Interviewer: The target is a halobacterial output domain-containing protein from Haladaptatus, possibly just one domain of it: METYADPSRHPSTSVKQAVAALEECDPEQLGTLSAAVDIDELARVFDSPSDRESISFQYCGYSITVASTHLMCIES

The starting binder is a nanobody, numbered sequentially along its chain: QVQLQESGGGLVQAGGSLRLSCAASGSINRLSMITWYRQAPGKQREWVATMVGPKTEYYASSVEGRFTLSRDNAKNTVYLQMNSLKPEDTAVYYCNLIGKRSQYWGQGTQVTVSS

Structure prediction before any mutation:
């Protein structure tokens, strides 16, 4: 499934919001995102001026790809 | 088993306004992630706006300042208020919900903006 992240916020917020929506729980109940992905690298890719960069990782049983276009792909 | 139904589309002159509705049936908790997309003939589907929870709304740059999300919790409905409409806003508008480990789509509602 695909959604778009808020370009004005750190992408970790958007990742947690999307997974929390899927799990129907409070984002604070999810596992620590920094255990699943390098937070600085996630931000670097998200803010990259290139439209061709992405980063993929596993989080809460989902395969997640975040693109520099702000597209998020989430698969279980 | 969330079912979504869009309504409120139609034909409007440039500069006009429309309000789209996305009504959810079945049980959804506290409104998950609700997104509006649009697709014009021969073009890729385009993200328009997203609402998640009570405090977060964000918009594509092409519609920011003209389109506004709102919700009515009693009716399980999210609205997209579209003001200052332009011919390039002509598209089928789709409501999408992410929740219950899945993604759900409405059927779409046609918006046509004449010059």
């Amino acid at each position: 499934m695909e959604t778009y992240a808020d370009p004005s916020r750190h992408p970790s917020t958007s990742v947690k919001q999307a997974v929390a929506a899927l799990e129907e729980c409070d984002p604070e109940q999810l596992g620590t995102l920094s255990a699943a992905v390098d937070i600085d690298e996630l931000a670097r890719v998200f803010d990259s001026p290139s439209d061709r960069e992405s980063i993929s990782f596993q989080y809460c049983g989902y395969s997640i790809t975040v693109a520099s276009t702000h597209l998020m792909c989430i698969e279980s | 088993q969330v079912q979504l139904q869009e309504s409120g589309g139609g034909l409007v002159q440039a500069g006009g306004s429309l309000r789209l509705s996305c009504a959810a049936s079945g049980s959804i908790n506290r409104l998950s992630m609700i997104t509006w997309y649009r697709q014009a003939p021969g073009k890729q589907r385009e993200w328009v706006a997203t609402m998640v929870g009570p405090k977060t709304e964000y918009y594509a740059s092409s519609v920011e300042g003209r389109f506004t999300l709102s919700r009515d919790n009693a009716k399980n409905t999210v609205y997209l208020q579209m003001n200052s409409l332009k011919p390039e806003d002509t598209a089928v508008y789709y409501c999408n919900l992410i929740g219950k480990r899945s993604q759900y789509w409405g059927q779409g509602t046609q918006v046509t903006v004449s010059s």

Where do they meet?

Designer: The site spans the target's opening strand, M1 to Y4, a helical stretch from Q17 to E23, and the loops following each. The binder's CDR3 lies against target M1, T3 and L22 to E24, its CDR2 reaches Y4 to D6 and Q17, and its CDR1 meets T3, A18 and A21. All structures and binding effects here come from prediction, not laboratory measurement.

Interviewer: With that design as the baseline, what's the verdict on Y58R+I98T?

Designer: Unfavourable, with much weaker predicted binding and no reliable pose. In the baseline, binder Y58 hydrogen-bonds to the backbone of target Y4 and rests against Y4, A5 and D6, while binder I98 covers target M1, T3 and L22. Losing the ring or shrinking the hydrophobic side chain could each be responsible.

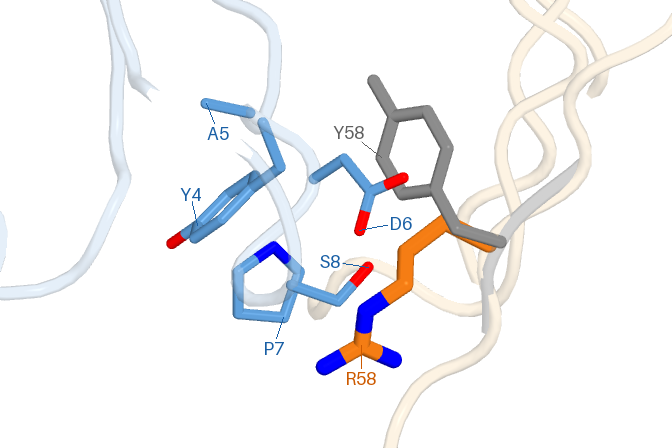
Y58R is laid onto the earlier pose near target Y4, A5 and D6, with the old side chain gray, the new one orange and target residues blue. Each close-up shows one of several predicted models, with close polar atoms joined by dashes; the description keeps to bonds found in a majority of the models.

Interviewer: Does E57I make a better or a worse binder?

Designer: Neither; predicted binding stays comparable. This CDR2 position has no lasting target contact as glutamate or isoleucine, which probably explains why the charge is dispensable. The baseline stays.

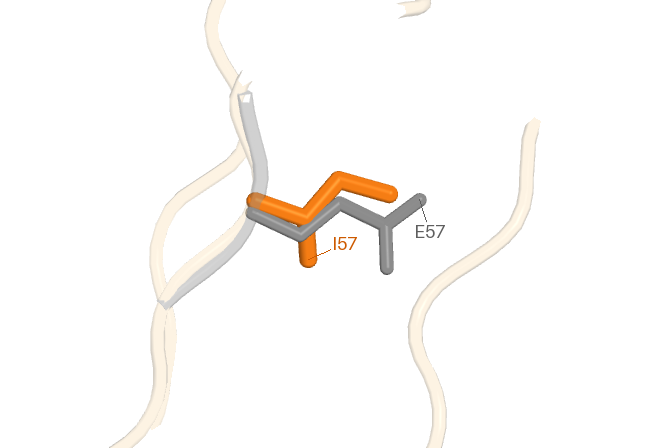
E57I is shown with no target residue close enough to draw.

Interviewer: Say we put T56I into the binder. Gain, loss, or no real change?

Designer: No real change is predicted. Threonine in CDR2 hydrogen-bonds to target Q17, whereas isoleucine has no hydroxyl and only grazes it. That bond seems to contribute little, and the substitution isn't kept at this step.

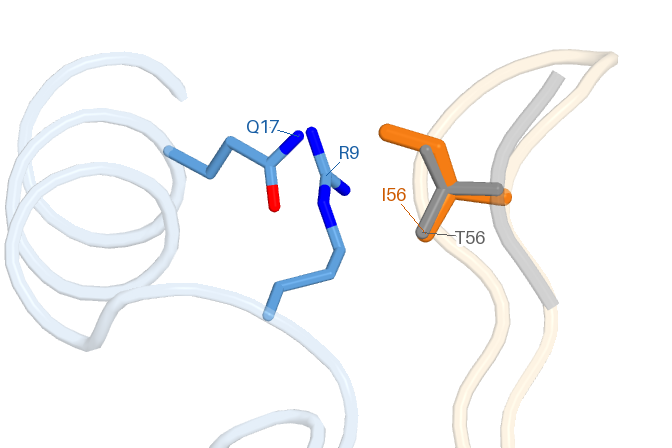
T56I is shown beside target R9 and Q17.

Interviewer: What's N29T likely to do to binding?

Designer: Likely nothing, in the prediction. Both small polar side chains in CDR1 just brush target E24. Binder L31 gains contact with that glutamate, but the baseline is unchanged.

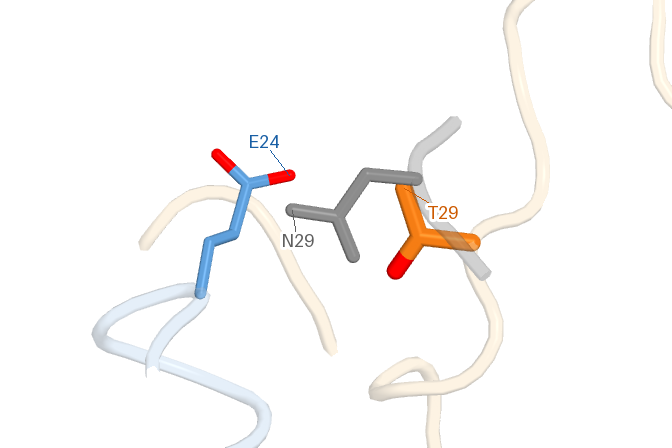
N29T is shown beside target E24.

Interviewer: Is I98F favourable or unfavourable?

Designer: Favourable, with stronger predicted binding. Isoleucine in CDR3 touches target M1, T3 and L22; phenylalanine keeps those and adds E2, A18 and I74. The larger ring probably fills a mostly nonpolar space between strands and helix. Binder L31 also meets target E24, framework Y37 meets target Y4, and binder K100 forms a backbone hydrogen bond with target A21, although binder T56 loses its bond. This mutant becomes the baseline.

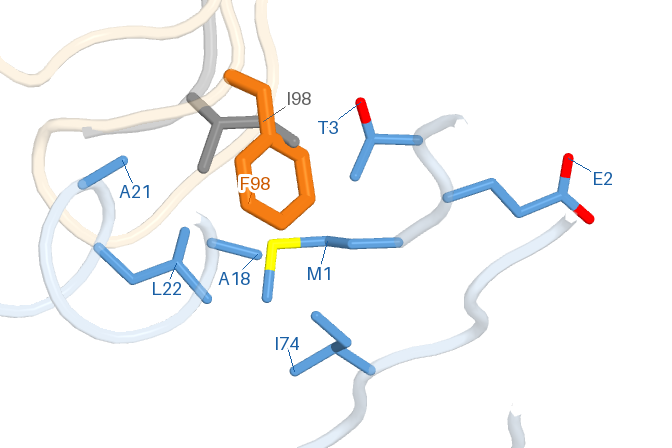
I98F is shown among target M1, E2, T3, A18, L22 and I74.

Interviewer: Does S102D compromise recognition of the target?

Designer: Yes, severely in the prediction, which finds no dependable pose. The CDR3 serine lightly touches target M1 and L22. Aspartate would put a charge beside those hydrophobic residues, on an already acidic target, which may be the problem.

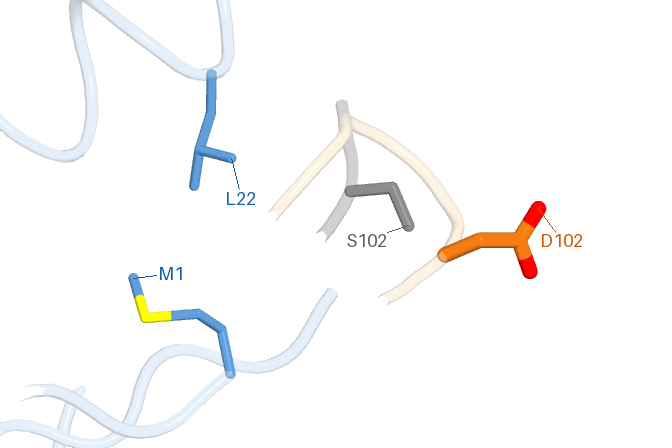
S102D is shown near target M1 and L22.

Interviewer: What's the verdict on L31G+S102G?

Designer: Unfavourable: predicted binding weakens and the pose shifts. Binder L31 lies against target E24 and C25, but glycine only skims A20, A21 and E24, and binder G102 has no steady contact. Binder R30 loses its salt bridge to target D26, and binder M33 moves from target T3 and A18 to Q17. A new hydrogen bond from binder N29 to target E24 apparently can't compensate. The two substitutions' effects aren't separable here.

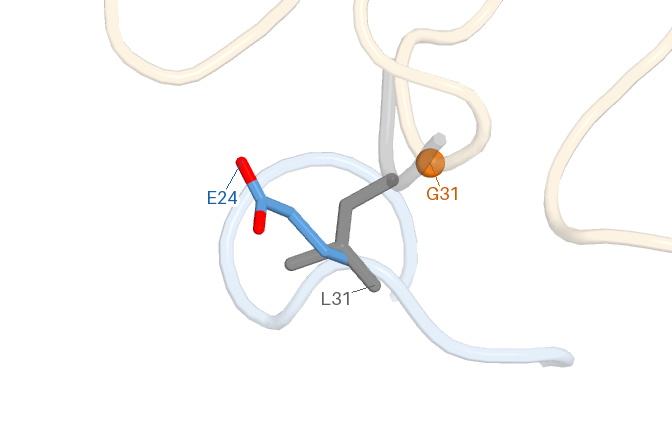
L31G is shown near target E24, with the old binder laid onto the new pose.

Interviewer: Does T35Y+Q103P give a better or a worse binder?

Designer: A far worse one, as modelled, without a credible pose. Binder T35 just reaches target T3, so tyrosine may crowd the strand. Binder Q103 contacts target M1 and hydrogen-bonds to the E2 backbone, a bond proline cannot donate. Either could be to blame.

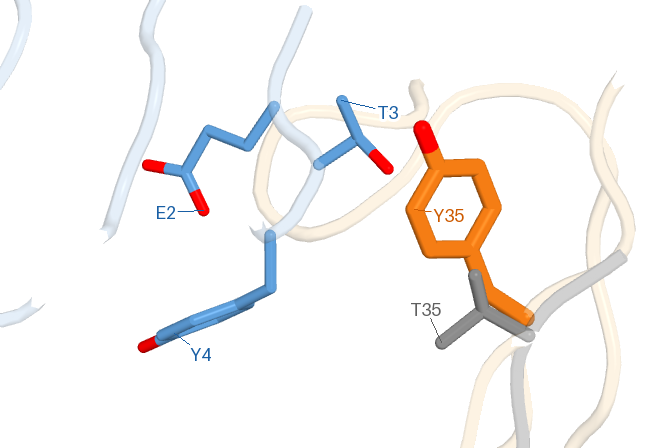
T35Y is laid onto the earlier pose near target E2, T3 and Y4.

Interviewer: Say we introduce L31G+G99T. Gain, loss, or no real change?

Designer: A large predicted loss, with no convincing pose. Glycine at binder 31 gives up the leucine that meets target E24 and C25. Binder G99 sits near target A21 and L22, where a branched threonine may not fit, though this pair doesn't isolate that effect.

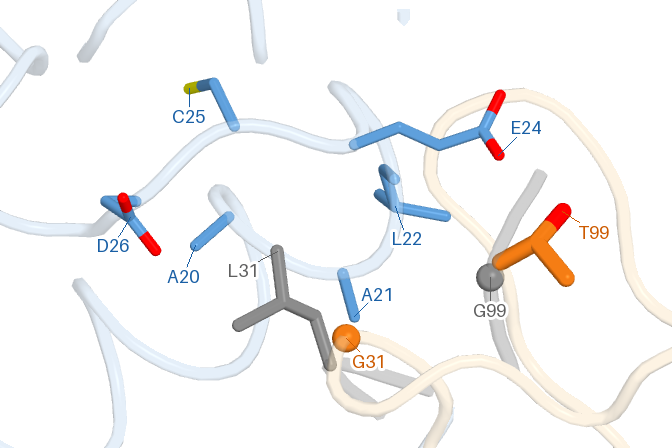
L31G and G99T are laid onto the earlier pose near target A21, L22, E24 and C25.

Interviewer: What's S102G alone likely to do?

Designer: Likely diminish binding sharply, by the prediction. Locally, only a faint contact with target L22 disappears. Farther away, binder R30 loses its salt bridge and binder Y58 loses both its hydrogen bond and its contact with target Y4. Binder N29, M33 and W47 gain contacts with target E24, A21 and D6, respectively. Glycine might loosen CDR3, but the local change doesn't explain so large a drop.

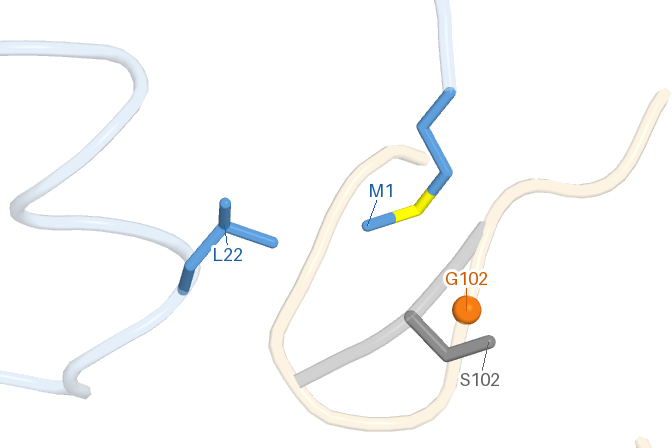
S102G is shown near target M1 and L22.

Interviewer: Is N29R+K100T favourable or unfavourable?

Designer: Strongly unfavourable in the model, and no trustworthy pose emerges. Binder K100 lies along target E24 and bonds through its backbone to target A21. Threonine removes a positive charge beside an acidic loop and may alter that backbone's shape. Arginine is also much bulkier than binder N29, which only grazes target E24, so the cause is unresolved.

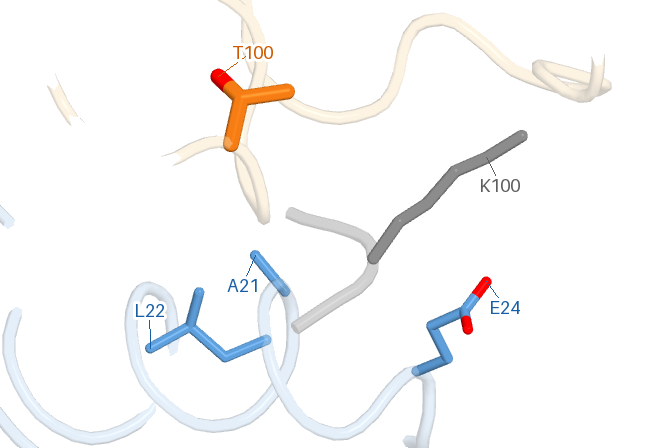
K100T is laid onto the earlier pose near target A21, L22 and E24.

Interviewer: Does G99D compromise recognition?

Designer: Yes, predicted recognition falls steeply, with no settled pose. The binder's glycine lies near target A21 and L22. Both mutants that add a side chain here fare badly, suggesting tight space or a backbone shape that needs glycine. Aspartate may also be repelled by target E24.

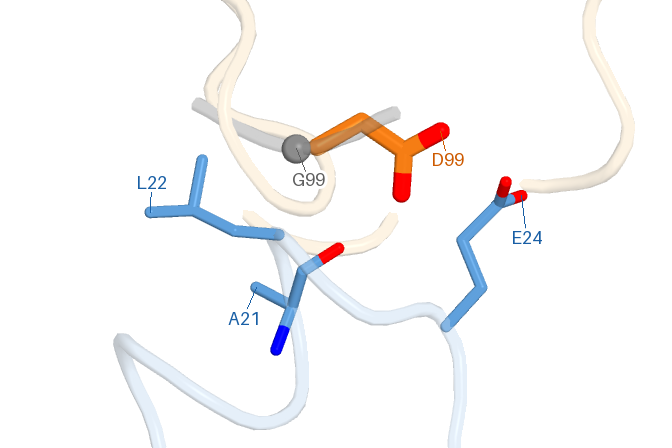
G99D is shown on the earlier pose near target A21, L22 and E24.

Interviewer: What's the verdict on S32N+R101K?

Designer: Neutral; predicted binding is about the same. Binder S32 hardly reaches target A21, whereas asparagine hydrogen-bonds to its backbone and to target E24. Lysine at binder 101 retains the backbone bond to target L22 and contacts E23. Binder Y37 gains a bond to the target's E2 backbone, but binder F98 loses target A18, and binder K100 leaves target E24 and switches its backbone bond from A21 to L22. Gains and losses may cancel, and the baseline stays.

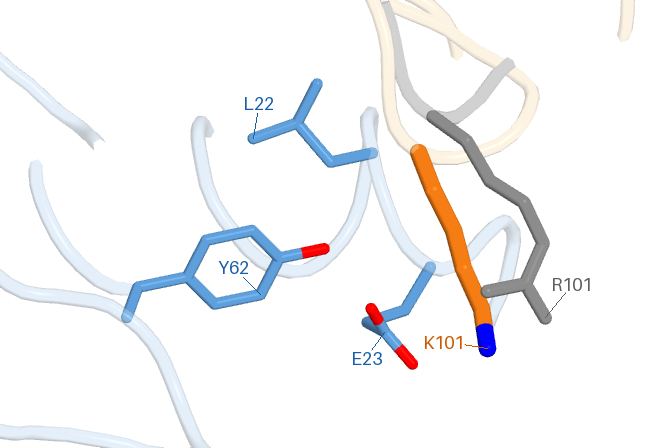
R101K is shown near target L22, E23 and Y62.

Interviewer: Does L31T+F98W make it better or worse?

Designer: Much worse, according to the prediction, with no reliable pose. Tryptophan may overfill the space binder F98 occupies among target M1, T3, L22 and I74. Threonine also shortens the side chain lying against target E24 and C25, so neither can be singled out.

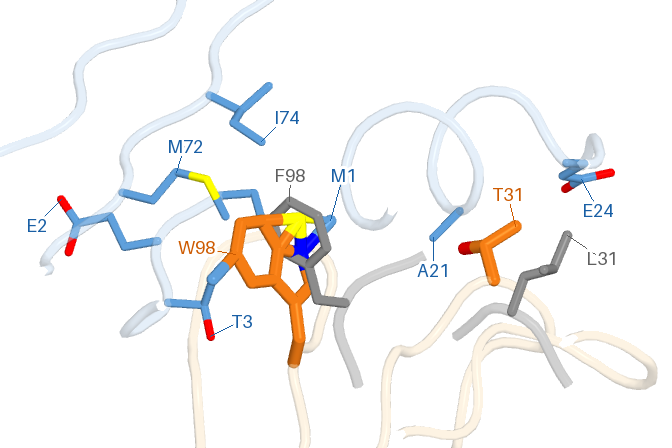
F98W and L31T are shown near target M1, T3, A21, E24 and I74.

Interviewer: Say we make S32E. Gain, loss, or no real change?

Designer: A large computed loss. Where serine just touches target A21, glutamate presses against target E24, bringing like charges together. Binder K100 loses its contacts with target A21 and E24, and binder Y37 leaves target Y4. Since the mutant with uncharged asparagine here holds up, repulsion is a plausible cause.

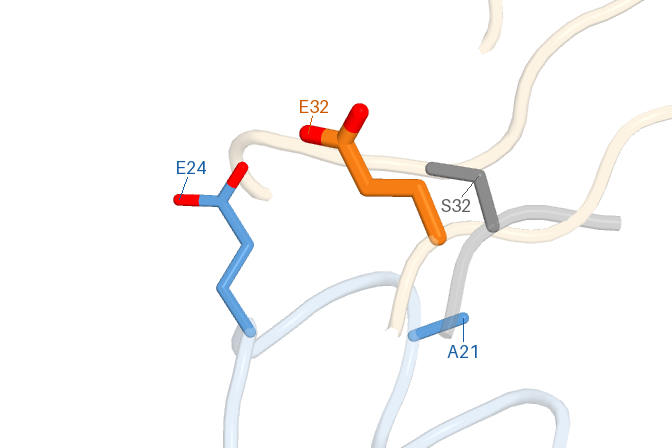
S32E is shown beside target A21 and E24.

Interviewer: What's T56I+S102G likely to do?

Designer: Likely enhance binding, the prediction says, so it becomes the baseline. Binder I56 only grazes target Q17, where threonine brushed R9 and Q17, and binder G102 keeps serine's light touch on target M1 and L22. Binder K100 loses contact with target E24. These contacts don't explain the gain. T56I is neutral in the starting design and S102G alone is predicted to be very costly alongside F98, so the benefit seems to depend on the combination.

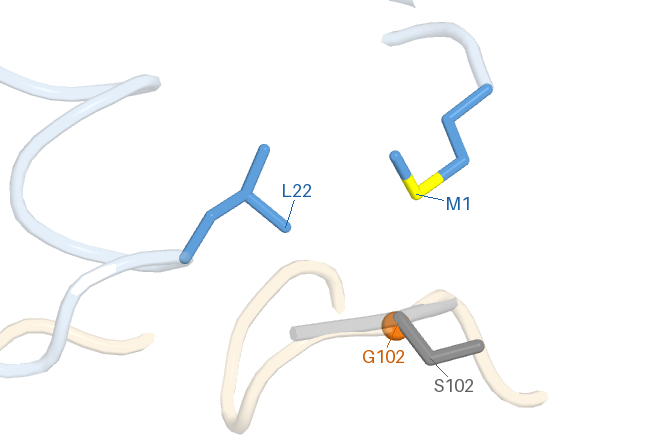
S102G is shown beside target M1 and L22.

Interviewer: Which design comes out best overall?

Designer: The one carrying T56I+I98F+S102G, with a confidently modelled interface and far better predicted binding than the start: QVQLQESGGGLVQAGGSLRLSCAASGSINRLSMITWYRQAPGKQREWVATMVGPKIEYYASSVEGRFTLSRDNAKNTVYLQMNSLKPEDTAVYYCNLFGKRGQYWGQGTQVTVSS

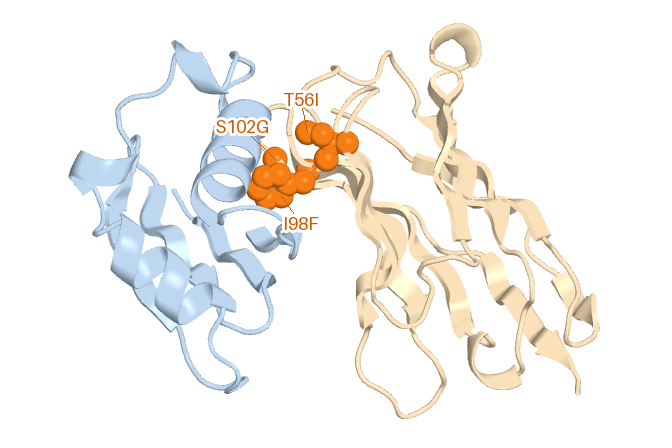
The final complex shows the target in pale blue, the binder in pale orange and side chains that differ from the start as orange spheres.

Interviewer: So what does this target want from a binder?

Designer: The predictions favour phenylalanine at binder 98, spanning target M1 to T3, A18, L22 and I74, with the binder's hydrophobic M33 against T3 and A18. Aromatic Y37, W47 and Y58 on the binder surround target Y4, with Y58 also bonding to its backbone. At the acidic loop, the binder's positive R30 pairs with target D26, and its nonpolar L31 covers E24 and C25. Binder K100 and R101 bond through their backbones to target A21 and L22, while polar binder Q103 bonds to the target's E2 backbone.

The predictions also favour keeping glycine at binder 99 and avoiding acidic side chains at 32, 99 and 102. Glycine at 102 pays off only together with I56. Shrinking binder L31, or putting threonine or tryptophan at 98, looks risky, though that evidence comes only from paired substitutions.